Target, a translation elongation factor EFTu/EF1A C-terminal domain-containing protein from Nonomuraea: MSKMDDFQGDQRRLLREMLTSGEPHFEVRLTLVKTEEGGRQGRIVHGYRPQLWIGQRLASGDMIHWDSRLYPRSDRGIKPGETGKALMFLLSLPSAVLQVGEHLEFYEGRRRVAIGEVLSAVNLP

Starting minibinder: MNYSPEQQALLDLFHEVAEEVIGEQQAAAERRGEPFDLAEAKRRYEPDYRFYAPYVQRMFAEQ

Computed backbone of the complex, before any changes:
Amino acid sequence: MSKMDDFQGDQRRLLREMLTSGEPHFEVRLTLVKTEEGGRQGRIVHGYRPQLWIGQRLASGDMIHWDSRLYPRSDRGIKPGETGKALMFLLSLPSAVLQVGEHLEFYEGRRRVAIGEVLSAVNLP
Amino acid sequence: MNYSPEQQALLDLFHEVAEEVIGEQQAAAERRGEPFDLAEAKRRYEPDYRFYAPYVQRMFAEQ
Repeated sequence: MSKMDDFQGDQRRLLREMLTSGEPHFEVRLTLVKTEEGGRQGRIVHGYRPQLWIGQRLASGDMIHWDSRLYPRSDRGIKPGETGKALMFLLSLPSAVLQVGEHLEFYEGRRRVAIGEVLSAVNLP
Repeated sequence: MNYSPEQQALLDLFHEVAEEVIGEQQAAAERRGEPFDLAEAKRRYEPDYRFYAPYVQRMFAEQ
């Protein structure tokens, strides 16, 4: 019972963010960069907030990053070097910019921490 | 259609939270003196439910 109550509390938080964000939702496949290859020291878990790069640059050559929020499908999260599925919310990028199959890179500052692919989008038929 | 009790509780939680958010929207509209279309507000969350329901199914399938 208490484990389910804790899990429902986490799900309530996810639902509040989803229903109040006004931003598009996607399912993505993520592969985290291995720690020894410059990735994170630890796993990512629900609510992880990396910077998303989809190949866009300013005229200066600087990368254009977008705020994202990731929710791994597994309640264990995703470890460096692993591949897993996650929900992705984009906090500032219109959904029309991303398509199924889009290649994604995720950053913490200048450090690339994951690559990914859009598997599906929440588009009404 | 064949959800476990745990899955159904999370789907019910979706509706609970959606109603909370709608209530907040309604209260905000009243404070502004603006009309509020409750039925349209409810319809606005159908895409989110279609996204969330399959997520709920797959989550417990991994356990």

All complexes here are computer models, and the binding outcomes drawn from them are predictions rather than measurements.

## Variant 1

What does E16K+P54R+R58G do to the starting binder, our first reference?

Result: Predicted affinity increases, and this becomes the reference. K16 loses a salt bridge to target R12, while R54 grazes target S120 and A121. G58 gives up a salt bridge to target E27 but removes a positive charge near target R73 and K85. Less repulsion may help, though the replacements' effects cannot be separated here.

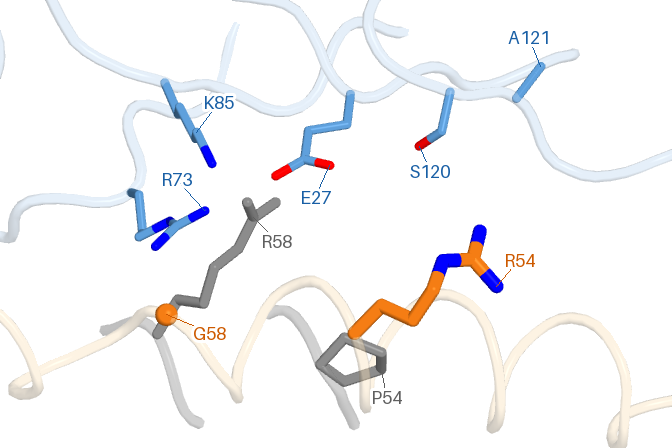
R58G and P54R, with old side chains gray, new ones orange, and target E27, R73, K85, S120 and A121 blue. Throughout, dashed lines are the polar contacts of just the one model drawn; the text counts only contacts that most of the models share.

## Variant 2

How do the smaller side chains of E6A+Y55V fare?

Result: The pair is predicted to be harmful. A6 hardly reaches target M4, where E6 rested. On the binder's second helix, Y55 lay against target L14, R73 and L87, whereas V55 meets target Y71. Either shorter side chain may leave too much surface uncovered.

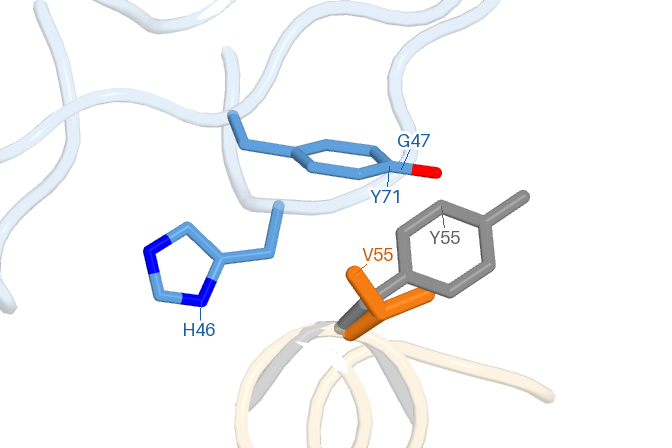
Y55V near target H46, G47 and Y71, with the old binder overlaid on the new pose.

## Variant 3

What follows from Y52F+Y55R+G58R, all on the second helix?

Result: Predicted affinity decreases sharply. The binder cannot be placed reliably, so its new contacts are unknown. F52 lacks the hydroxyl for Y52's hydrogen bond to target Q11, and both arginines replace residues near the positive target R73, so several causes are plausible.

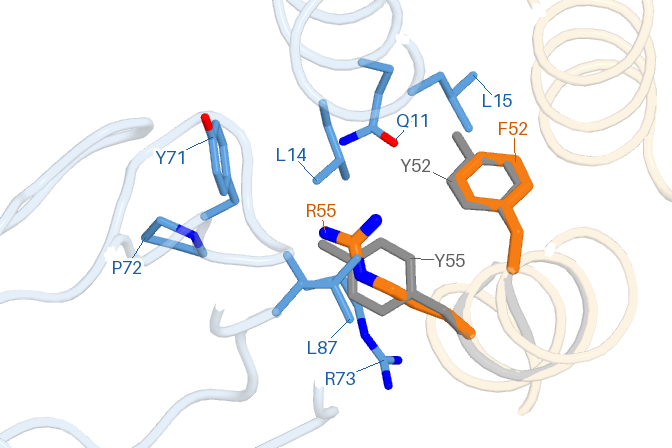
Y55R and Y52F superimposed on the reference pose, near target Q11, L15, R73 and L87.

## Variant 4

Does adding a hydroxyl through F51Y matter?

Result: It is expected to reduce affinity. F51 nestled among target M18, H25, F26, E27, L87, A121 and V122, but Y51 keeps only L87 and V122. Binder D48 also loses its hydrogen bond to target H25. The longer, more polar side chain probably fits this largely nonpolar pocket poorly.

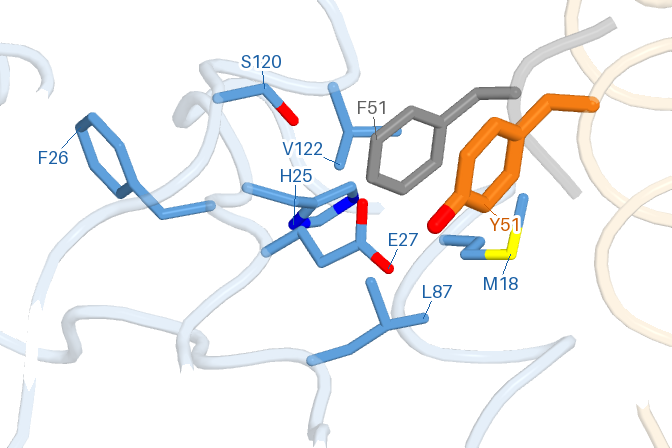
F51Y among target M18, H25, F26, L87 and V122.

## Variant 5

What happens when F14W+V21A reshapes the first helix?

Result: The predicted effect is negative. W14 touches target L15 and L19 just as F14 did, while A21 largely loses valine's contact with target R16 and T20. That loss may be responsible, although the bulkier ring could contribute.

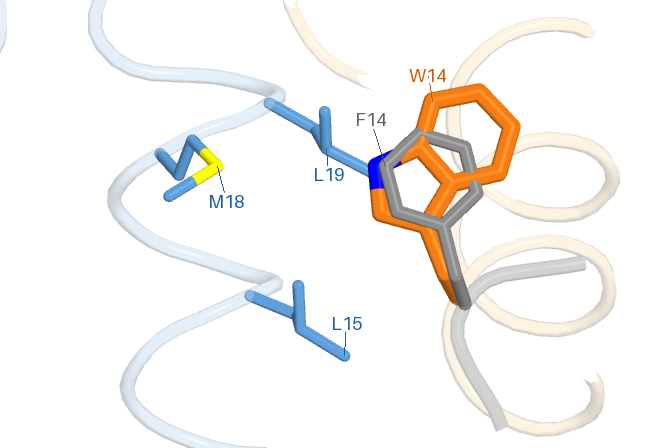
F14W beside target L15, M18 and L19.

## Variant 6

How does the binder respond to the charge changes of E6A+K42E+Y55R?

Result: They are predicted to be very harmful. A6 barely reaches target M4, and binder position 42 has no lasting contact before or after. R55 leaves the tyrosine's site for target H46, and the binder shifts, drawing its F51 off target H25 and F26. The tyrosine may help seat the second helix.

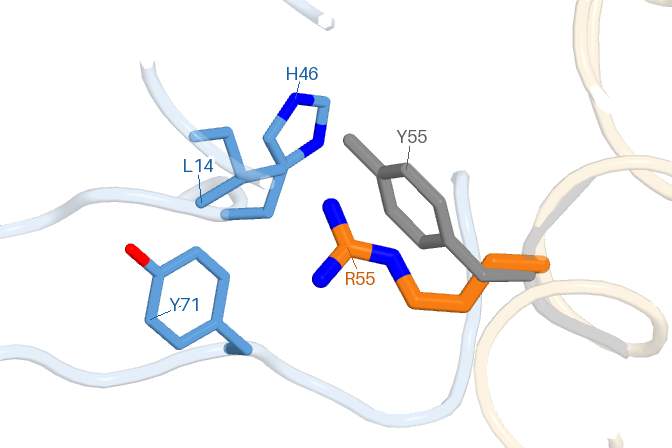
Y55R near target L14, H46 and Y71, with the old binder overlaid on the new pose.

## Variant 7

What comes of exchanging a ring for a flexible chain with F51M?

Result: The replacement is predicted to be helpful and joins the reference. M51 keeps most of the pocket contacts, dropping target M18 and E27 and adding S120. Binder P47 now meets target V122, and binder Y55 hydrogen-bonds to target H46. Methionine may mould to these strands better than a rigid ring.

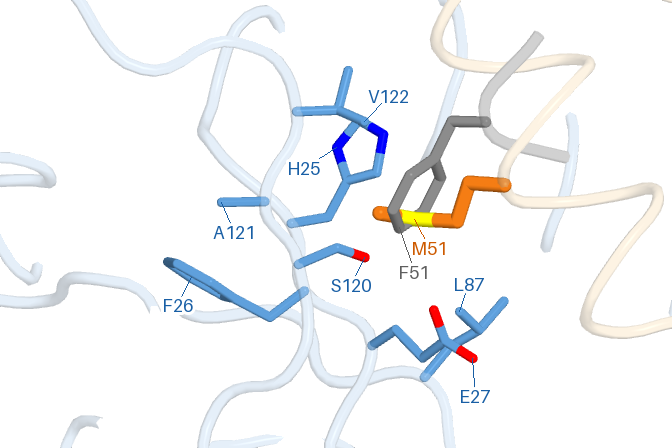
F51M among target H25, F26, L87, S120, A121 and V122.

## Variant 8

What is the effect of L13M+R54E?

Result: Predicted affinity decreases. M13 stays against target R12 and L15, trading Q11 for Q8. In the current reference, binder R54 forms a salt bridge with target E27 and a hydrogen bond with target S120. E54 loses both and puts acid beside acid, the likelier cause.

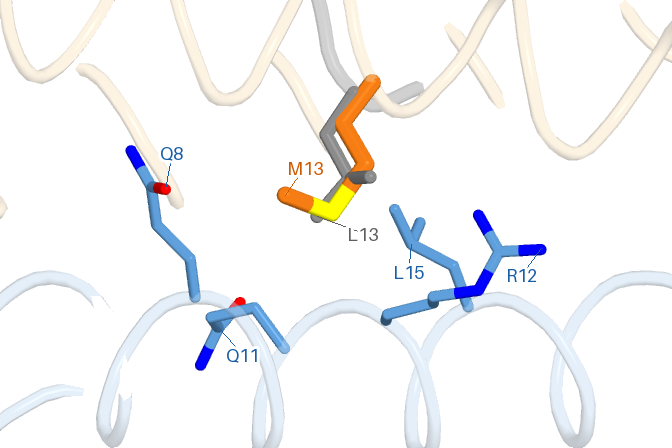
L13M beside target Q8, Q11, R12 and L15.

## Variant 9

What does Y55R do on its own?

Result: It is expected to reduce affinity greatly. Y55 rested on target L14, R73 and L87 and hydrogen-bonded to target H46 and the P72 backbone. R55 bonds instead to the H46 backbone, and the binder moves, separating its M51 from target F26. Arginine apparently cannot reproduce tyrosine's combination of a broad ring and a polar tip.

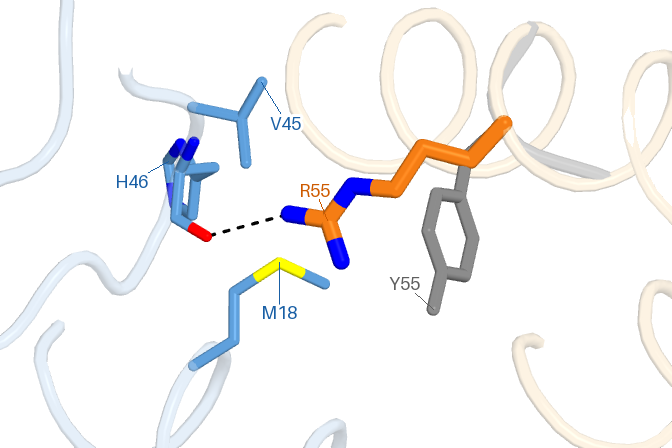
Y55R near target M18, V45 and H46, with the old binder overlaid on the new pose.

## Variant 10

How much do the conservative replacements Y45F+M59L change?

Result: Predicted affinity increases greatly, and both enter the reference. F45 still covers target L19, though without the hydrogen bond to its backbone. In the binder's tail, L59 keeps target F7 and adds S74 and D75. New hydrogen bonds join the binder's R54 backbone to target R73 and binder Y55 to target Q11. A better seated tail could explain the gain, but neither replacement is tested alone.

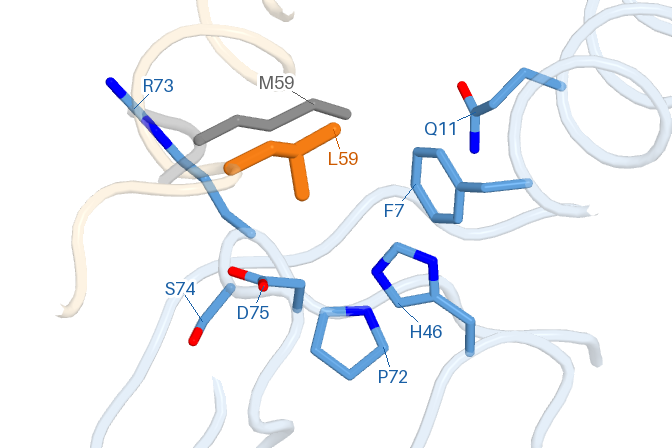
M59L near target F7, Q11, R73, S74 and D75.

## Variant 11

What if G58R restores the starting arginine?

Result: The predicted effect is strongly negative. G58 lay lightly against the target's R73, S74 and D75 loop, whereas R58 only brushes target V45. Binder P47 loses target V122, and binder M51 loses target S120 and A121. Arginine's bulk or charge probably hinders a close approach to the loop.

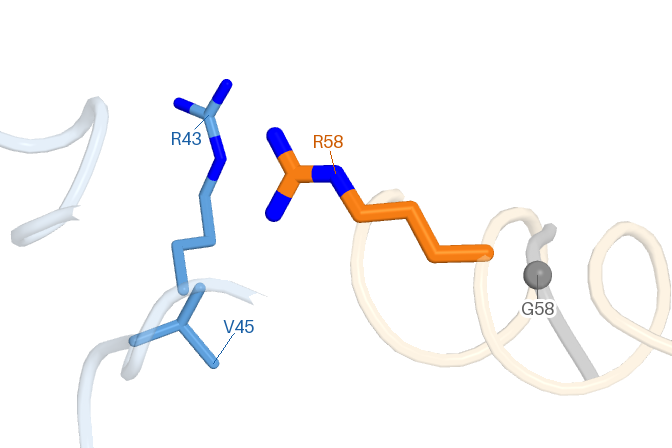
G58R near target R43 and V45, with the old binder overlaid on the new pose.

## Variant 12

How does the tail take to L59V+A61L?

Result: The pair is predicted to be very harmful. V59 retains target F7 but loses S74 and D75, and L61 finds no stable partner. The backbone of binder F60 also loses its hydrogen bond to target D75. Valine may be too short to span the target's helix and loop.

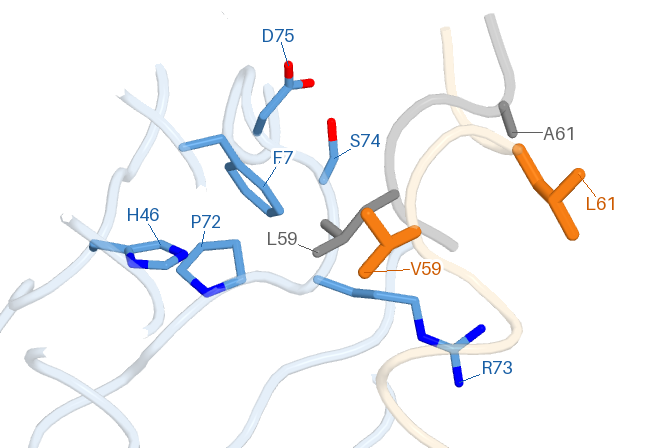
L59V and A61L near target F7, S74 and D75.

## Variant 13

What does a small polar residue do in F45S?

Result: Predicted affinity decreases. S45 scarcely reaches target L19, which the ring had covered. Binder V17 picks up contact with that leucine, but this apparently does not make up for the lost hydrophobic cover.

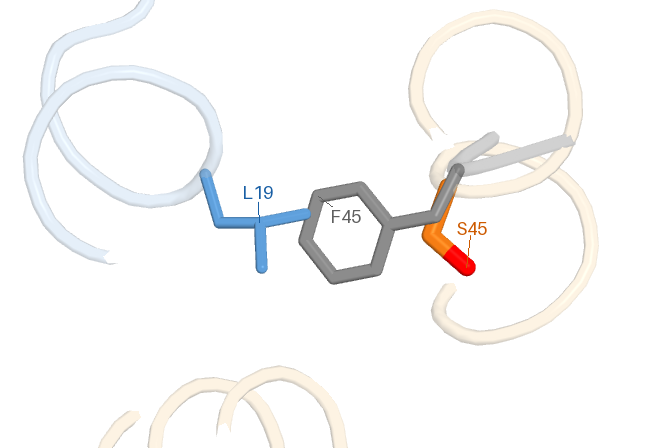
F45S beside target L19.

## Variant 14

What happens when E20L removes a charge from the first helix?

Result: It is predicted to be harmless, with no real gain, so the reference keeps E20. The salt bridge to target R12 disappears, and L20 makes no lasting contact. That bridge may be worth little, or a new hydrogen bond between binder Q57 and target R73 may offset it.

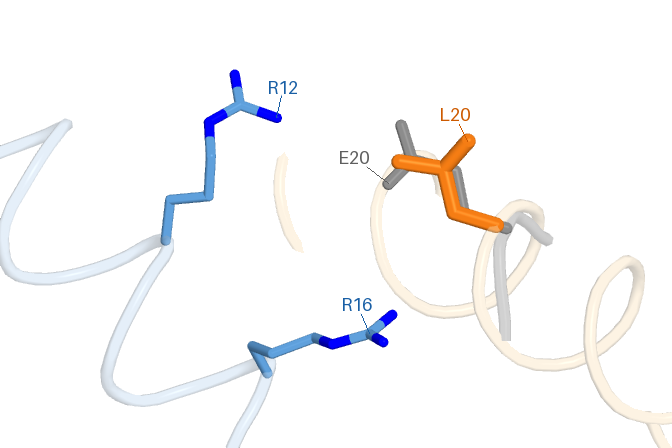
E20L near target R12 and R16.

## Variant 15

Where does E24Q+L59S+A61K lead?

Result: It is expected to reduce affinity substantially. Q24 loses the salt bridge to target R16, and K61 has no steady partner. S59 hydrogen-bonds to the target's R73 backbone but abandons leucine's packing. As in variant 12, binder Y55 loses contact with target H46 and Y71, suggesting that L59 supports neighbouring interactions.

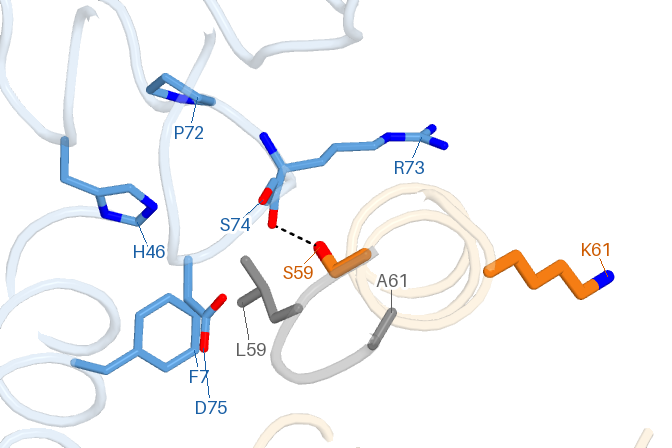
L59S and A61K near target F7, R73, S74 and D75.

## Variant 16

What does replacing two acids through D48F+E62Q bring?

Result: The predicted effect is negative. F48 keeps target M18 and L19 and spreads onto V122, N123 and L124, but cannot make aspartate's hydrogen bond to target H25. Q62 loses a faint contact with target R76. Wider packing may not repay the loss of a specific polar bond.

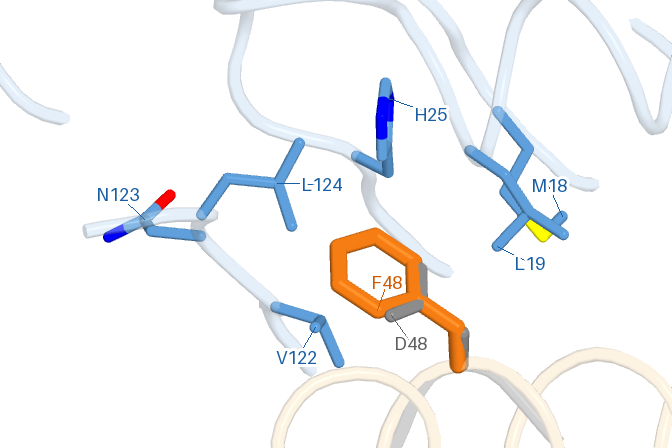
D48F among target M18, L19, H25, V122, N123 and L124.

## Variant 17

How does E20R+M51L compare with the reference?

Result: Predicted affinity decreases steeply. No dependable binding geometry emerges, so contacts cannot explain it. R20 might repel target R12, and branched leucine might fit methionine's pocket badly.

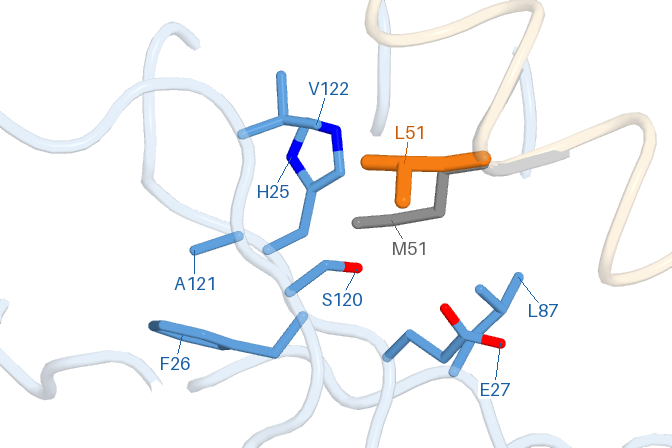
M51L superimposed on the reference pose, among target H25, F26, L87 and V122.

## Variant 18

What if G58R+L59M brings back two starting residues together?

Result: The combination is predicted to be very harmful. R58 only skims target R73 and D75, while M59 keeps just target F7. Binder R54 loses its salt bridge to target E27 and its backbone hydrogen bond to target R73. Given variant 11, the arginine could account for much of this.

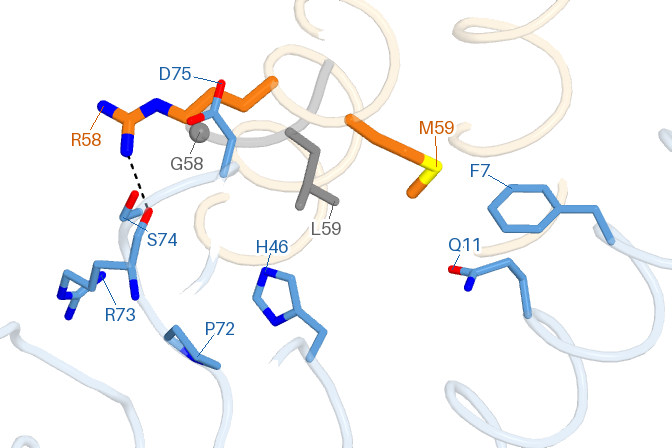
L59M and G58R near target F7, R73, S74 and D75.

## Variant 19

What is the outcome of F45M+R54E+F60Y?

Result: The predicted effect is strongly negative. M45 still meets target L19, and Y60 preserves contacts with target M4, F7 and D75. E54 gains a salt bridge to target R73, but loses the bond to target S120 and faces target E27 with like charge. Charge reversal is a plausible cause, as in variant 8, though never isolated.

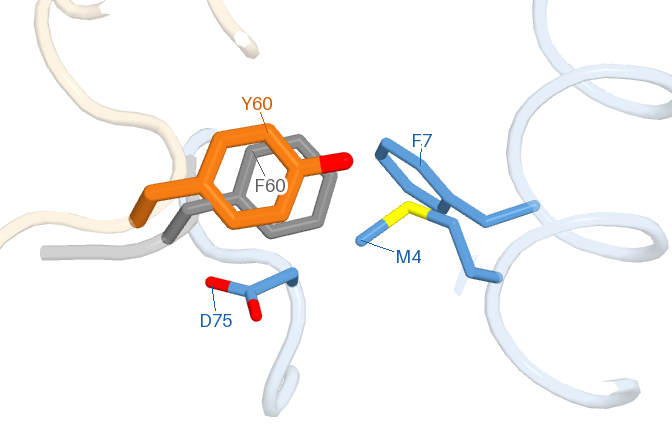
F60Y beside target M4, F7 and D75.

## The design and its target

The best design overall is variant 10, carrying E16K+Y45F+F51M+P54R+R58G+M59L, with predicted affinity far above that of the start.

Its sequence: MNYSPEQQALLDLFHKVAEEVIGEQQAAAERRGEPFDLAEAKRRFEPDYRMYARYVQGLFAEQ

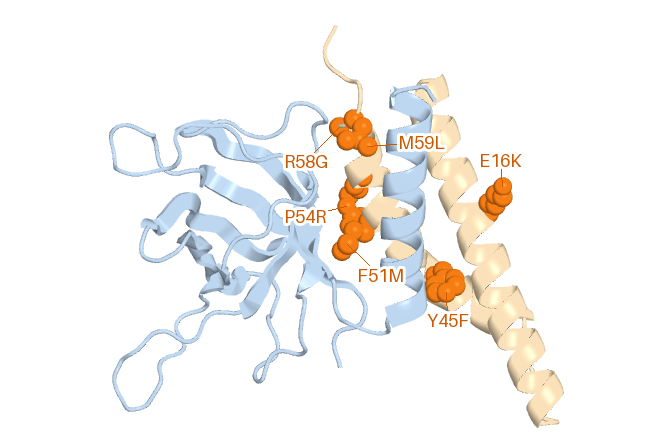
The whole final complex, with the target pale blue, the binder pale orange and side chains that differ from the start as orange spheres.

The predictions favor a hydrophobic binder face, built from L10, L13, F14, V17, V21 and F45, along the target's helical stretch from F7 to T20. Binder E20 and E24 pair with target R12 and R16, although the E20 bridge appears dispensable.

On the second helix, they favor flexible methionine at 51 against the target's strands and tyrosine at 55 for both packing and hydrogen bonding. Binder D48, Y52 and R54 supply polar partners for target H25, Q11 and E27, respectively, though the evidence for these comes from combined replacements. Near the target's R73 to D75 loop, the preferred arrangement is glycine at 58, followed by L59 and F60 reaching across to target F7.

The models argue against arginine at 55 or 58, tyrosine at 51 and serine at 45. Less directly, they also disfavor an acid at 54 and a small side chain at 59.